Researcher: How does a small protein cover a patch of methionine, phenylalanine and leucine side chains while accommodating the polar groups among them? That is the problem posed by this site on an SCP2 domain-containing protein from a Chloroflexota bacterium.

The target sequence is: MASVADIFKALPSRFNAEKAGSFNASVLFDLSGDDGGQWHVVIANGQCDVGEGSIDNPTATIRMAASDYADMVSGKLNPMAAFMTGKVKVEGDLNTVMKFQQIFGM

The starting minibinder, 93 residues long, is: DEALEELLDEFVDIANKIKKDYKGKPKDDVAKIVKKKAREIVKKHPDFSFRVKYREEYKIFFVIFRDKNGNKVVFGFHFDDDGRLDYINAEMD

Backbone model:
């Protein structure tokens, strides 16, 4: 199982600049449990920057178990199933979260 | 699918307003306004339909929009342990 750090390190390779366009936002991932932690993704100027730790005033925050996030990325957990069983909590701007999914294919 | 993404964007704006206006409100109040807004959306987008579903075990009220090809967008209105609107999520299938 890839670590959360490995997942976020690889995240820029999934970035679709065409879908991002002029979209600017920041998303905080607050992952609980073992291998948990905070990670941020900043989308600006057709680029993304990924880093460990919190950021001030994120446009949206996604809260979920680190193990569920890893399972989603690896294909073990279907994103719709995670959504329909309440495994993903979204705080802040829902438009940003939906756009994030479009930009990164998630 | 351009039409599905347009509906998504439109209802996301509506859902955000419901989240703000109905924060802390009980399920029946939220369900009523969600259904009203969903009906208004499908009037604008006649190739789409919607249905609703409540999952008591997870405390989520779903509104599911479906196009004529079977593609769907699902909005989940999540309620806390006190039965009050807490947050909203959405997913395309």
């Amino acid at each position: 199982m890839a670590s959360v750090a490995d997942i976020f390190k690889a995240l820029p390779s999934r970035f679709n600049a065409e879908k991002a366009g002029s979209f600017n936002a920041s998303v905080l991932f607050d992952l609980s449990g073992d291998d948990g932690g905070q990670w941020h993704v900043v989308i600006a100027n057709g680029q993304c920057d990924v880093g460990e730790g919190s950021i001030d005033n994120p446009t949206a925050t996604i809260r979920m178990a680190a193990s569920d996030y890893a399972d989603m990325v690896s294909g073990k957990l279907n994103p719709m199933a995670a959504f329909m069983t309440g495994k993903v909590k979204v705080e802040g701007d829902l438009n940003t979260v939906m756009k994030f999914q479009q930009i990164f294919g998630m | 699918d351009e039409a599905l993404e347009e509906l998504l964007d439109e209802f996301v704006d509506i859902a955000n307003k419901i989240k703000k206006d109905y924060k802390g409100k009980p399920k029946d109040d939220v369900a009523k306004i969600v259904k009203k807004k969903a009906r208004e959306i499908v009037k604008k987008h006649p190739d789409f339909s919607f249905r609703v579903k409540y999952r008591e075990e997870y405390k989520i009220f779903f509104v599911i929009f479906r196009d004529k090809n079977g593609n769907k967008v699902v909005f989940g209105f999540h309620f806390d342990d006190d039965g009050r609107l807490d947050y909203i999520n959405a997913e395309m299938d």

Modeller: The binder meets that patch mainly with its first helix and its fourth strand. All the structures and binding effects we discuss come from computational prediction, not laboratory measurement.

Researcher: What happens with asparagine in place of Val12, in the binder's first helix?

Modeller: Predicted binding is reduced. Val12 rests against the target's Leu94 and Asn95, and asparagine touches the same residues. A polar amide is probably a poorer neighbour for leucine than valine is. The binder's Asn89 gains a hydrogen bond to the backbone of target Val90, but that does not make up the difference.

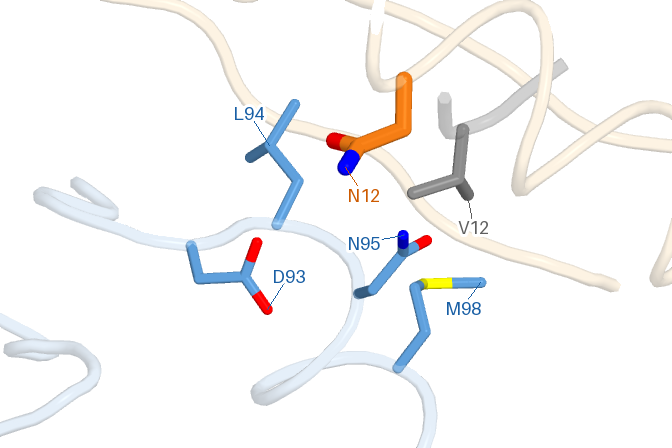
Asparagine in place of binder Val12 near target Asp93, Leu94, Asn95 and Met98, with the old side chain gray, the new one orange and target residues blue. Dashes in these pictures mark polar contacts in a single prediction; the text counts only contacts that most of the models share.

Researcher: And valine in place of Phe62, on the second strand?

Modeller: This design is predicted to bind worse. The phenylalanine ring lies against target Phe83 and Met84, whereas valine reaches only Met84. The binder's Ile60 picks up contacts with target Met84 and Thr85, but these apparently cannot replace the ring. We keep the starting design.

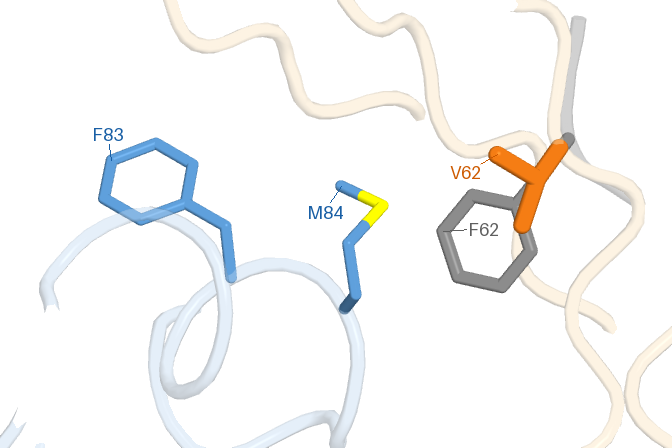
Valine in place of binder Phe62, with target Phe83 and Met84.

Researcher: Back in the first helix, what about asparagine in place of Asp9?

Modeller: Predicted binding is essentially unchanged. Neither residue makes a lasting contact with the target, which may be why the charge matters little. Elsewhere, the binder's Tyr87 loses its hydrogen bond to the backbone of target Val88 at no evident cost.

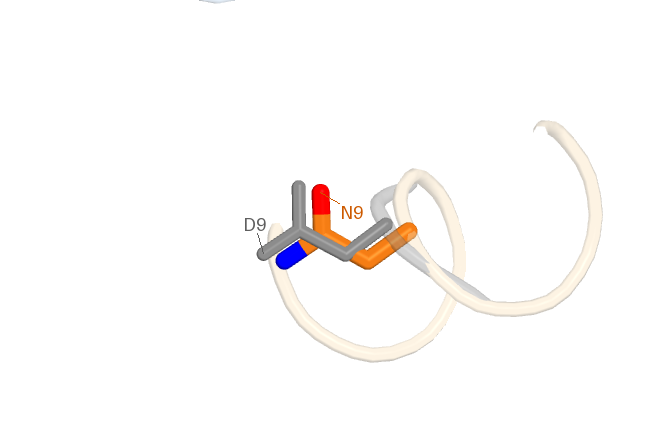
Asparagine in place of binder Asp9, with no target residue near enough to draw.

Researcher: Further along that helix, leucine in place of Lys19?

Modeller: The prediction stays about level. Lys19 donates a hydrogen bond to the backbone of target Gly92, while leucine finds no regular partner, and the Tyr87 bond disappears again. Both bonds seem dispensable, perhaps because water can satisfy the same groups.

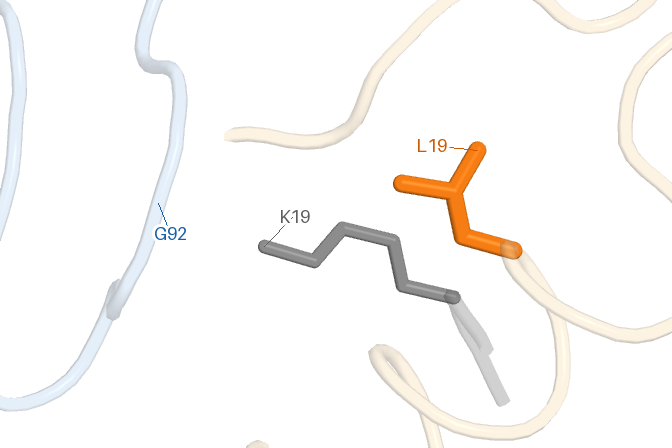
Leucine in place of binder Lys19, with target Gly92.

Researcher: What does phenylalanine in place of Tyr58 do, in one of the binder's loops?

Modeller: It makes no real difference to predicted binding. Either ring leans on target Thr85, so the tyrosine hydroxyl appears to add little. Tyrosine stays.

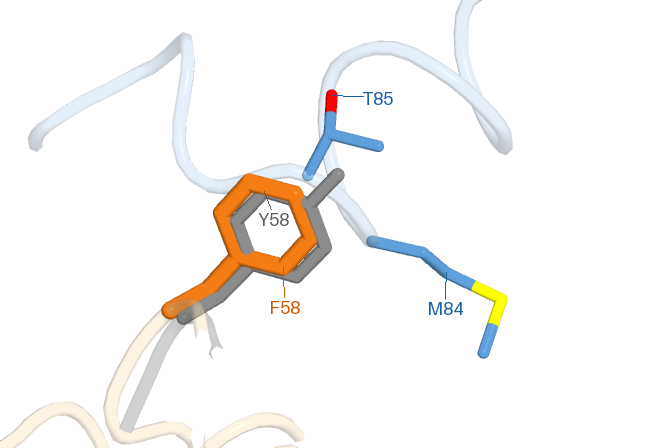
Phenylalanine in place of binder Tyr58, with target Met84 and Thr85.

Researcher: And aspartate in place of Tyr58?

Modeller: That design is predicted to bind worse. Where tyrosine sits against target Thr85, the aspartate version has no reliable placement on the target, so its contacts cannot be read. Since phenylalanine is tolerated, the likely trouble is losing the ring, adding a negative charge, or both.

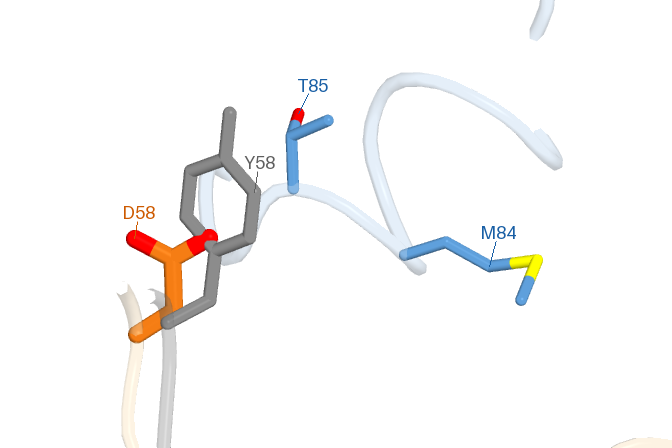
Aspartate in place of binder Tyr58, with target Met84 and Thr85.

Researcher: On the fourth strand, how does valine in place of Ala90 fare?

Modeller: Predicted binding is improved. Alanine touches only target Met98, while valine also reaches Leu94, and its backbone hydrogen-bonds to Gln101. Around it, binder Val12 now meets target Met98, Asn16 bonds to target Asp93, and Met92 settles against target Gln101, though the Tyr87 bond is lost. Valine suits a strand and plausibly fills nonpolar space that alanine leaves open. This becomes the best design so far, and the next swap is made on it.

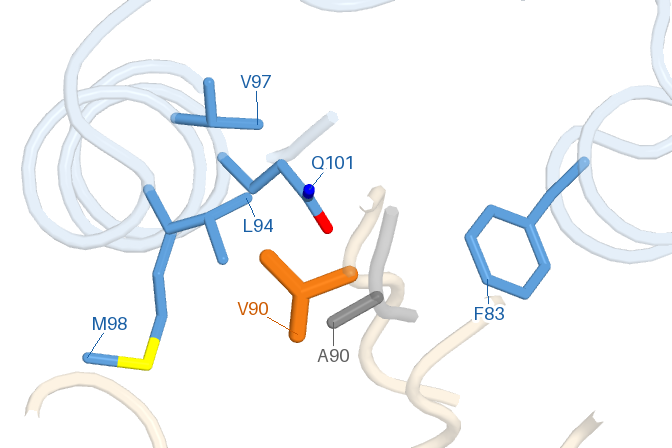
Valine in place of binder Ala90, with target Phe83, Leu94, Val97, Met98 and Gln101.

Researcher: On the same strand, tryptophan in place of Ile88?

Modeller: Predicted binding is sharply reduced. In the best design so far, Ile88 nestles against target Leu94. With tryptophan, the prediction cannot settle on how the proteins meet. I infer that the large ring has no room here, hydrophobic though it is.

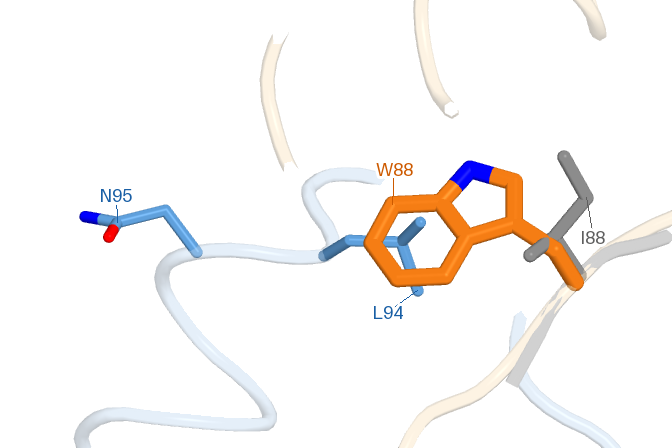
Tryptophan in place of binder Ile88, laid onto the earlier design's pose, with target Leu94 and Asn95.

Researcher: Near the start of the first helix, asparagine in place of Glu5?

Modeller: Predicted binding holds steady. Glu5 forms a salt bridge with target Lys19 in the starting design, but in the best design so far it only grazes target Gln102. Asparagine does the same, so the position looks peripheral.

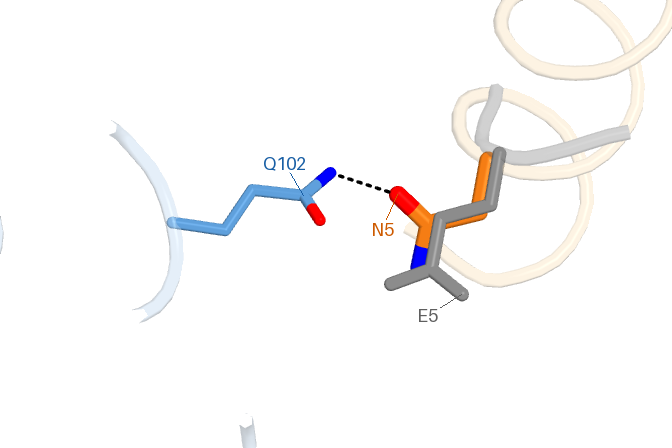
Asparagine in place of binder Glu5, with target Gln102.

Researcher: What about arginine in place of Ala15, also in that helix?

Modeller: The design is predicted to bind far worse. Ala15 just brushes target Leu94, and the arginine version yields no trustworthy arrangement of the complex. A long, charged side chain may crowd that leucine or disturb the binder's own packing. A residue that makes little contact is not necessarily free to grow.

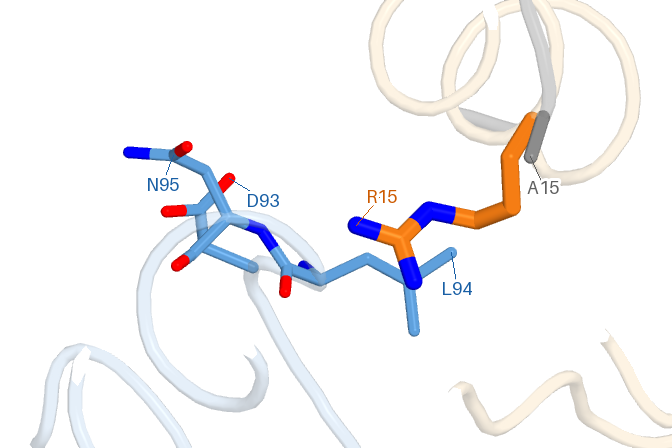
Arginine in place of binder Ala15, laid onto the earlier design's pose, with target Asp93, Leu94 and Asn95.

Researcher: In the loop, what comes of histidine in place of Tyr58?

Modeller: Predicted binding is about the same. Histidine keeps the contact with target Thr85 and adds a hydrogen bond to its backbone, while binder Met92 comes away from target Gln101. The extra bond brings no net gain, so tyrosine remains.

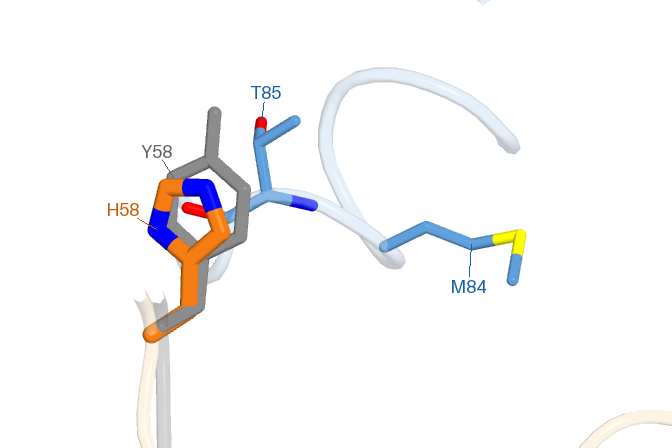
Histidine in place of binder Tyr58, with target Met84 and Thr85.

Researcher: And tyrosine in place of Asp93, the binder's last residue?

Modeller: Predicted binding drops steeply. Aspartate hardly reaches target Met80, whereas tyrosine lies against it. However, binder Asn16 loses its bond to the target's Asp93, Glu91 leaves target Pro79, and Met92 leaves target Gln101. The ring may win its contact by shifting the binder out of a better fit.

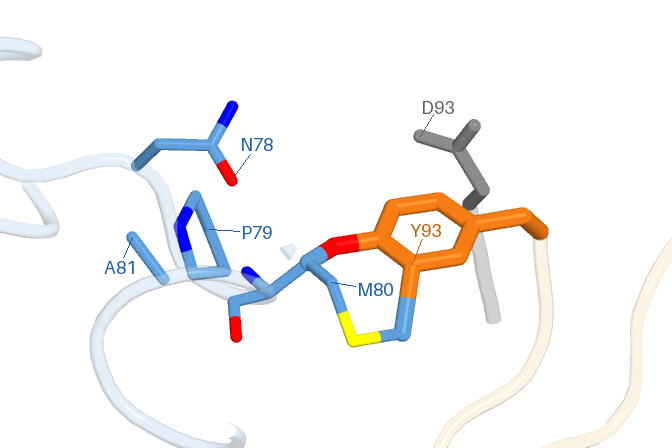
Tyrosine in place of binder Asp93, with target Asn78, Pro79, Met80 and Ala81.

Researcher: On the third strand, aspartate in place of Val74?

Modeller: This one is predicted to bind much worse. Val74 fits against target Met80 and Phe83, and with aspartate no dependable binding position emerges. Burying a carboxylate against those greasy side chains would strip it of water without offering a partner, which is the probable cause.

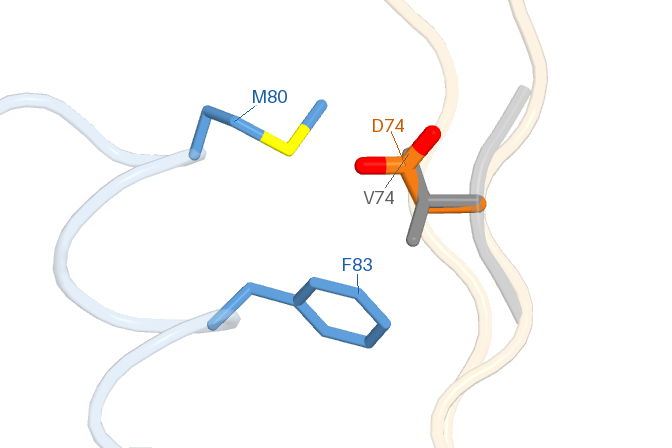
Aspartate in place of binder Val74, with target Met80 and Phe83.

Researcher: On the fourth strand, lysine in place of Glu91?

Modeller: Predicted binding is greatly improved. Both side chains run along target Pro79, Met80 and Phe83, but lysine also hydrogen-bonds to the backbone of target Met106. Binder Met92 loses its packing against target Gln101. Lysine's longer hydrocarbon stem probably suits the nonpolar surface, and its amine can donate to a backbone oxygen, which glutamate cannot. Met106 ends the target sequence shown, so a terminal negative charge may help too, though that could differ if the natural chain continues. The best design so far now carries Val90 and Lys91.

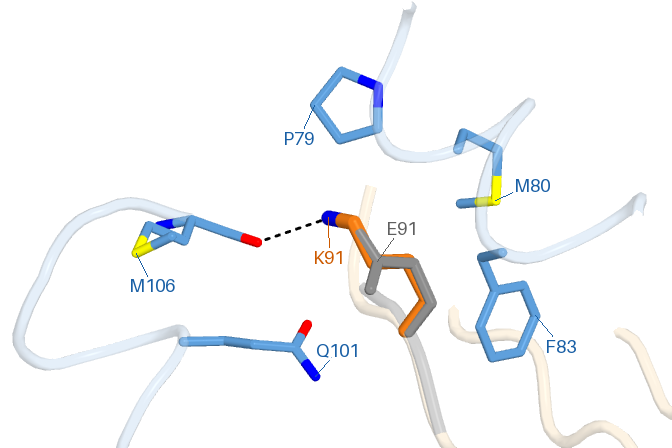
Lysine in place of binder Glu91, with target Pro79, Met80, Phe83, Gln101 and Met106.

Researcher: What about valine in place of Ile88?

Modeller: That design is predicted to bind better. Valine touches target Leu94 just as isoleucine does, and binder Asp86 regains a salt bridge with target Lys89 that is present in the starting design. Together with the tryptophan result, this suggests a tight space where a smaller side chain lets the strand seat more comfortably. Val88 joins the best design so far.

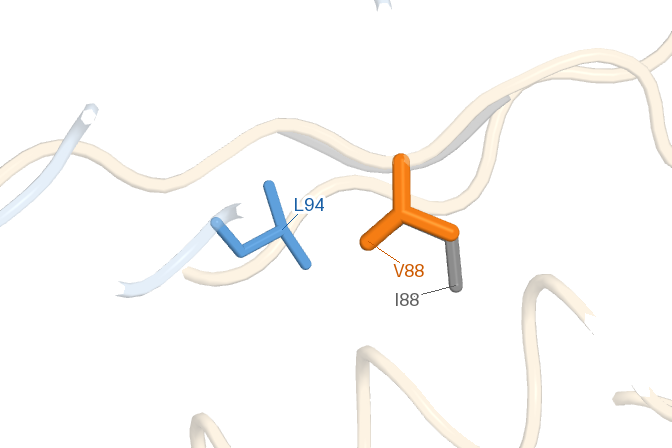
Valine in place of binder Ile88, with target Leu94.

Researcher: With those swaps present, what does histidine in place of Tyr58 do?

Modeller: Again, predicted binding is unchanged. Histidine lies on target Thr85 as tyrosine does and adds its hydrogen bond to that residue's backbone. All the rings tried here appear to serve about equally, and tyrosine is kept.

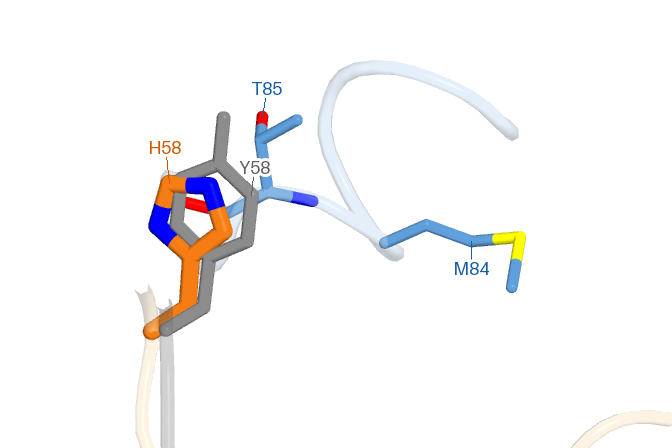
Histidine in place of binder Tyr58, with target Met84 and Thr85.

Researcher: Which design is best overall?

Modeller: The one with valine in place of Ile88, valine in place of Ala90 and lysine in place of Glu91, all on the fourth strand. It is predicted to bind far better than the start, with a confidently modelled interface.

Its sequence is: DEALEELLDEFVDIANKIKKDYKGKPKDDVAKIVKKKAREIVKKHPDFSFRVKYREEYKIFFVIFRDKNGNKVVFGFHFDDDGRLDYVNVKMD

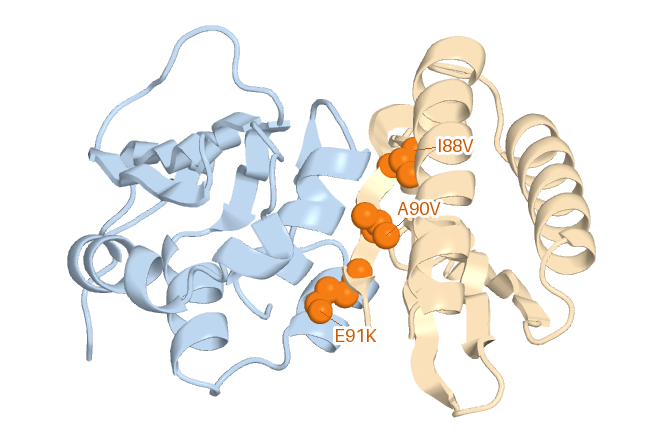
The whole final complex, with the target pale blue, the binder pale orange and the side chains that differ from the start as orange spheres.

Researcher: So what does this target want from a binder?

Modeller: The predictions favor closely fitted nonpolar side chains over two neighbouring areas. Around target Leu94, Val97 and Met98, they favor valine at binder positions 12, 88 and 90. Around target Pro79, Met80, Phe83 and Met84, they favor a large ring at binder position 62, a nonpolar residue at 74, and lysine at 91, reaching on to the target's Met106 backbone. Position 58 takes tyrosine, phenylalanine or histidine against target Thr85. The binder's Asn16, Asp86 and Asn89 supply polar contacts, though no swap tests them directly, while positions 5, 9 and 19 tolerate the changes tried.

The predictions argue against aspartate at binder positions 58 and 74, asparagine at 12, a smaller side chain at 62, and bulky replacements at 15, 88 and 93. An added contact is favored only when the rest of the interface still fits around it.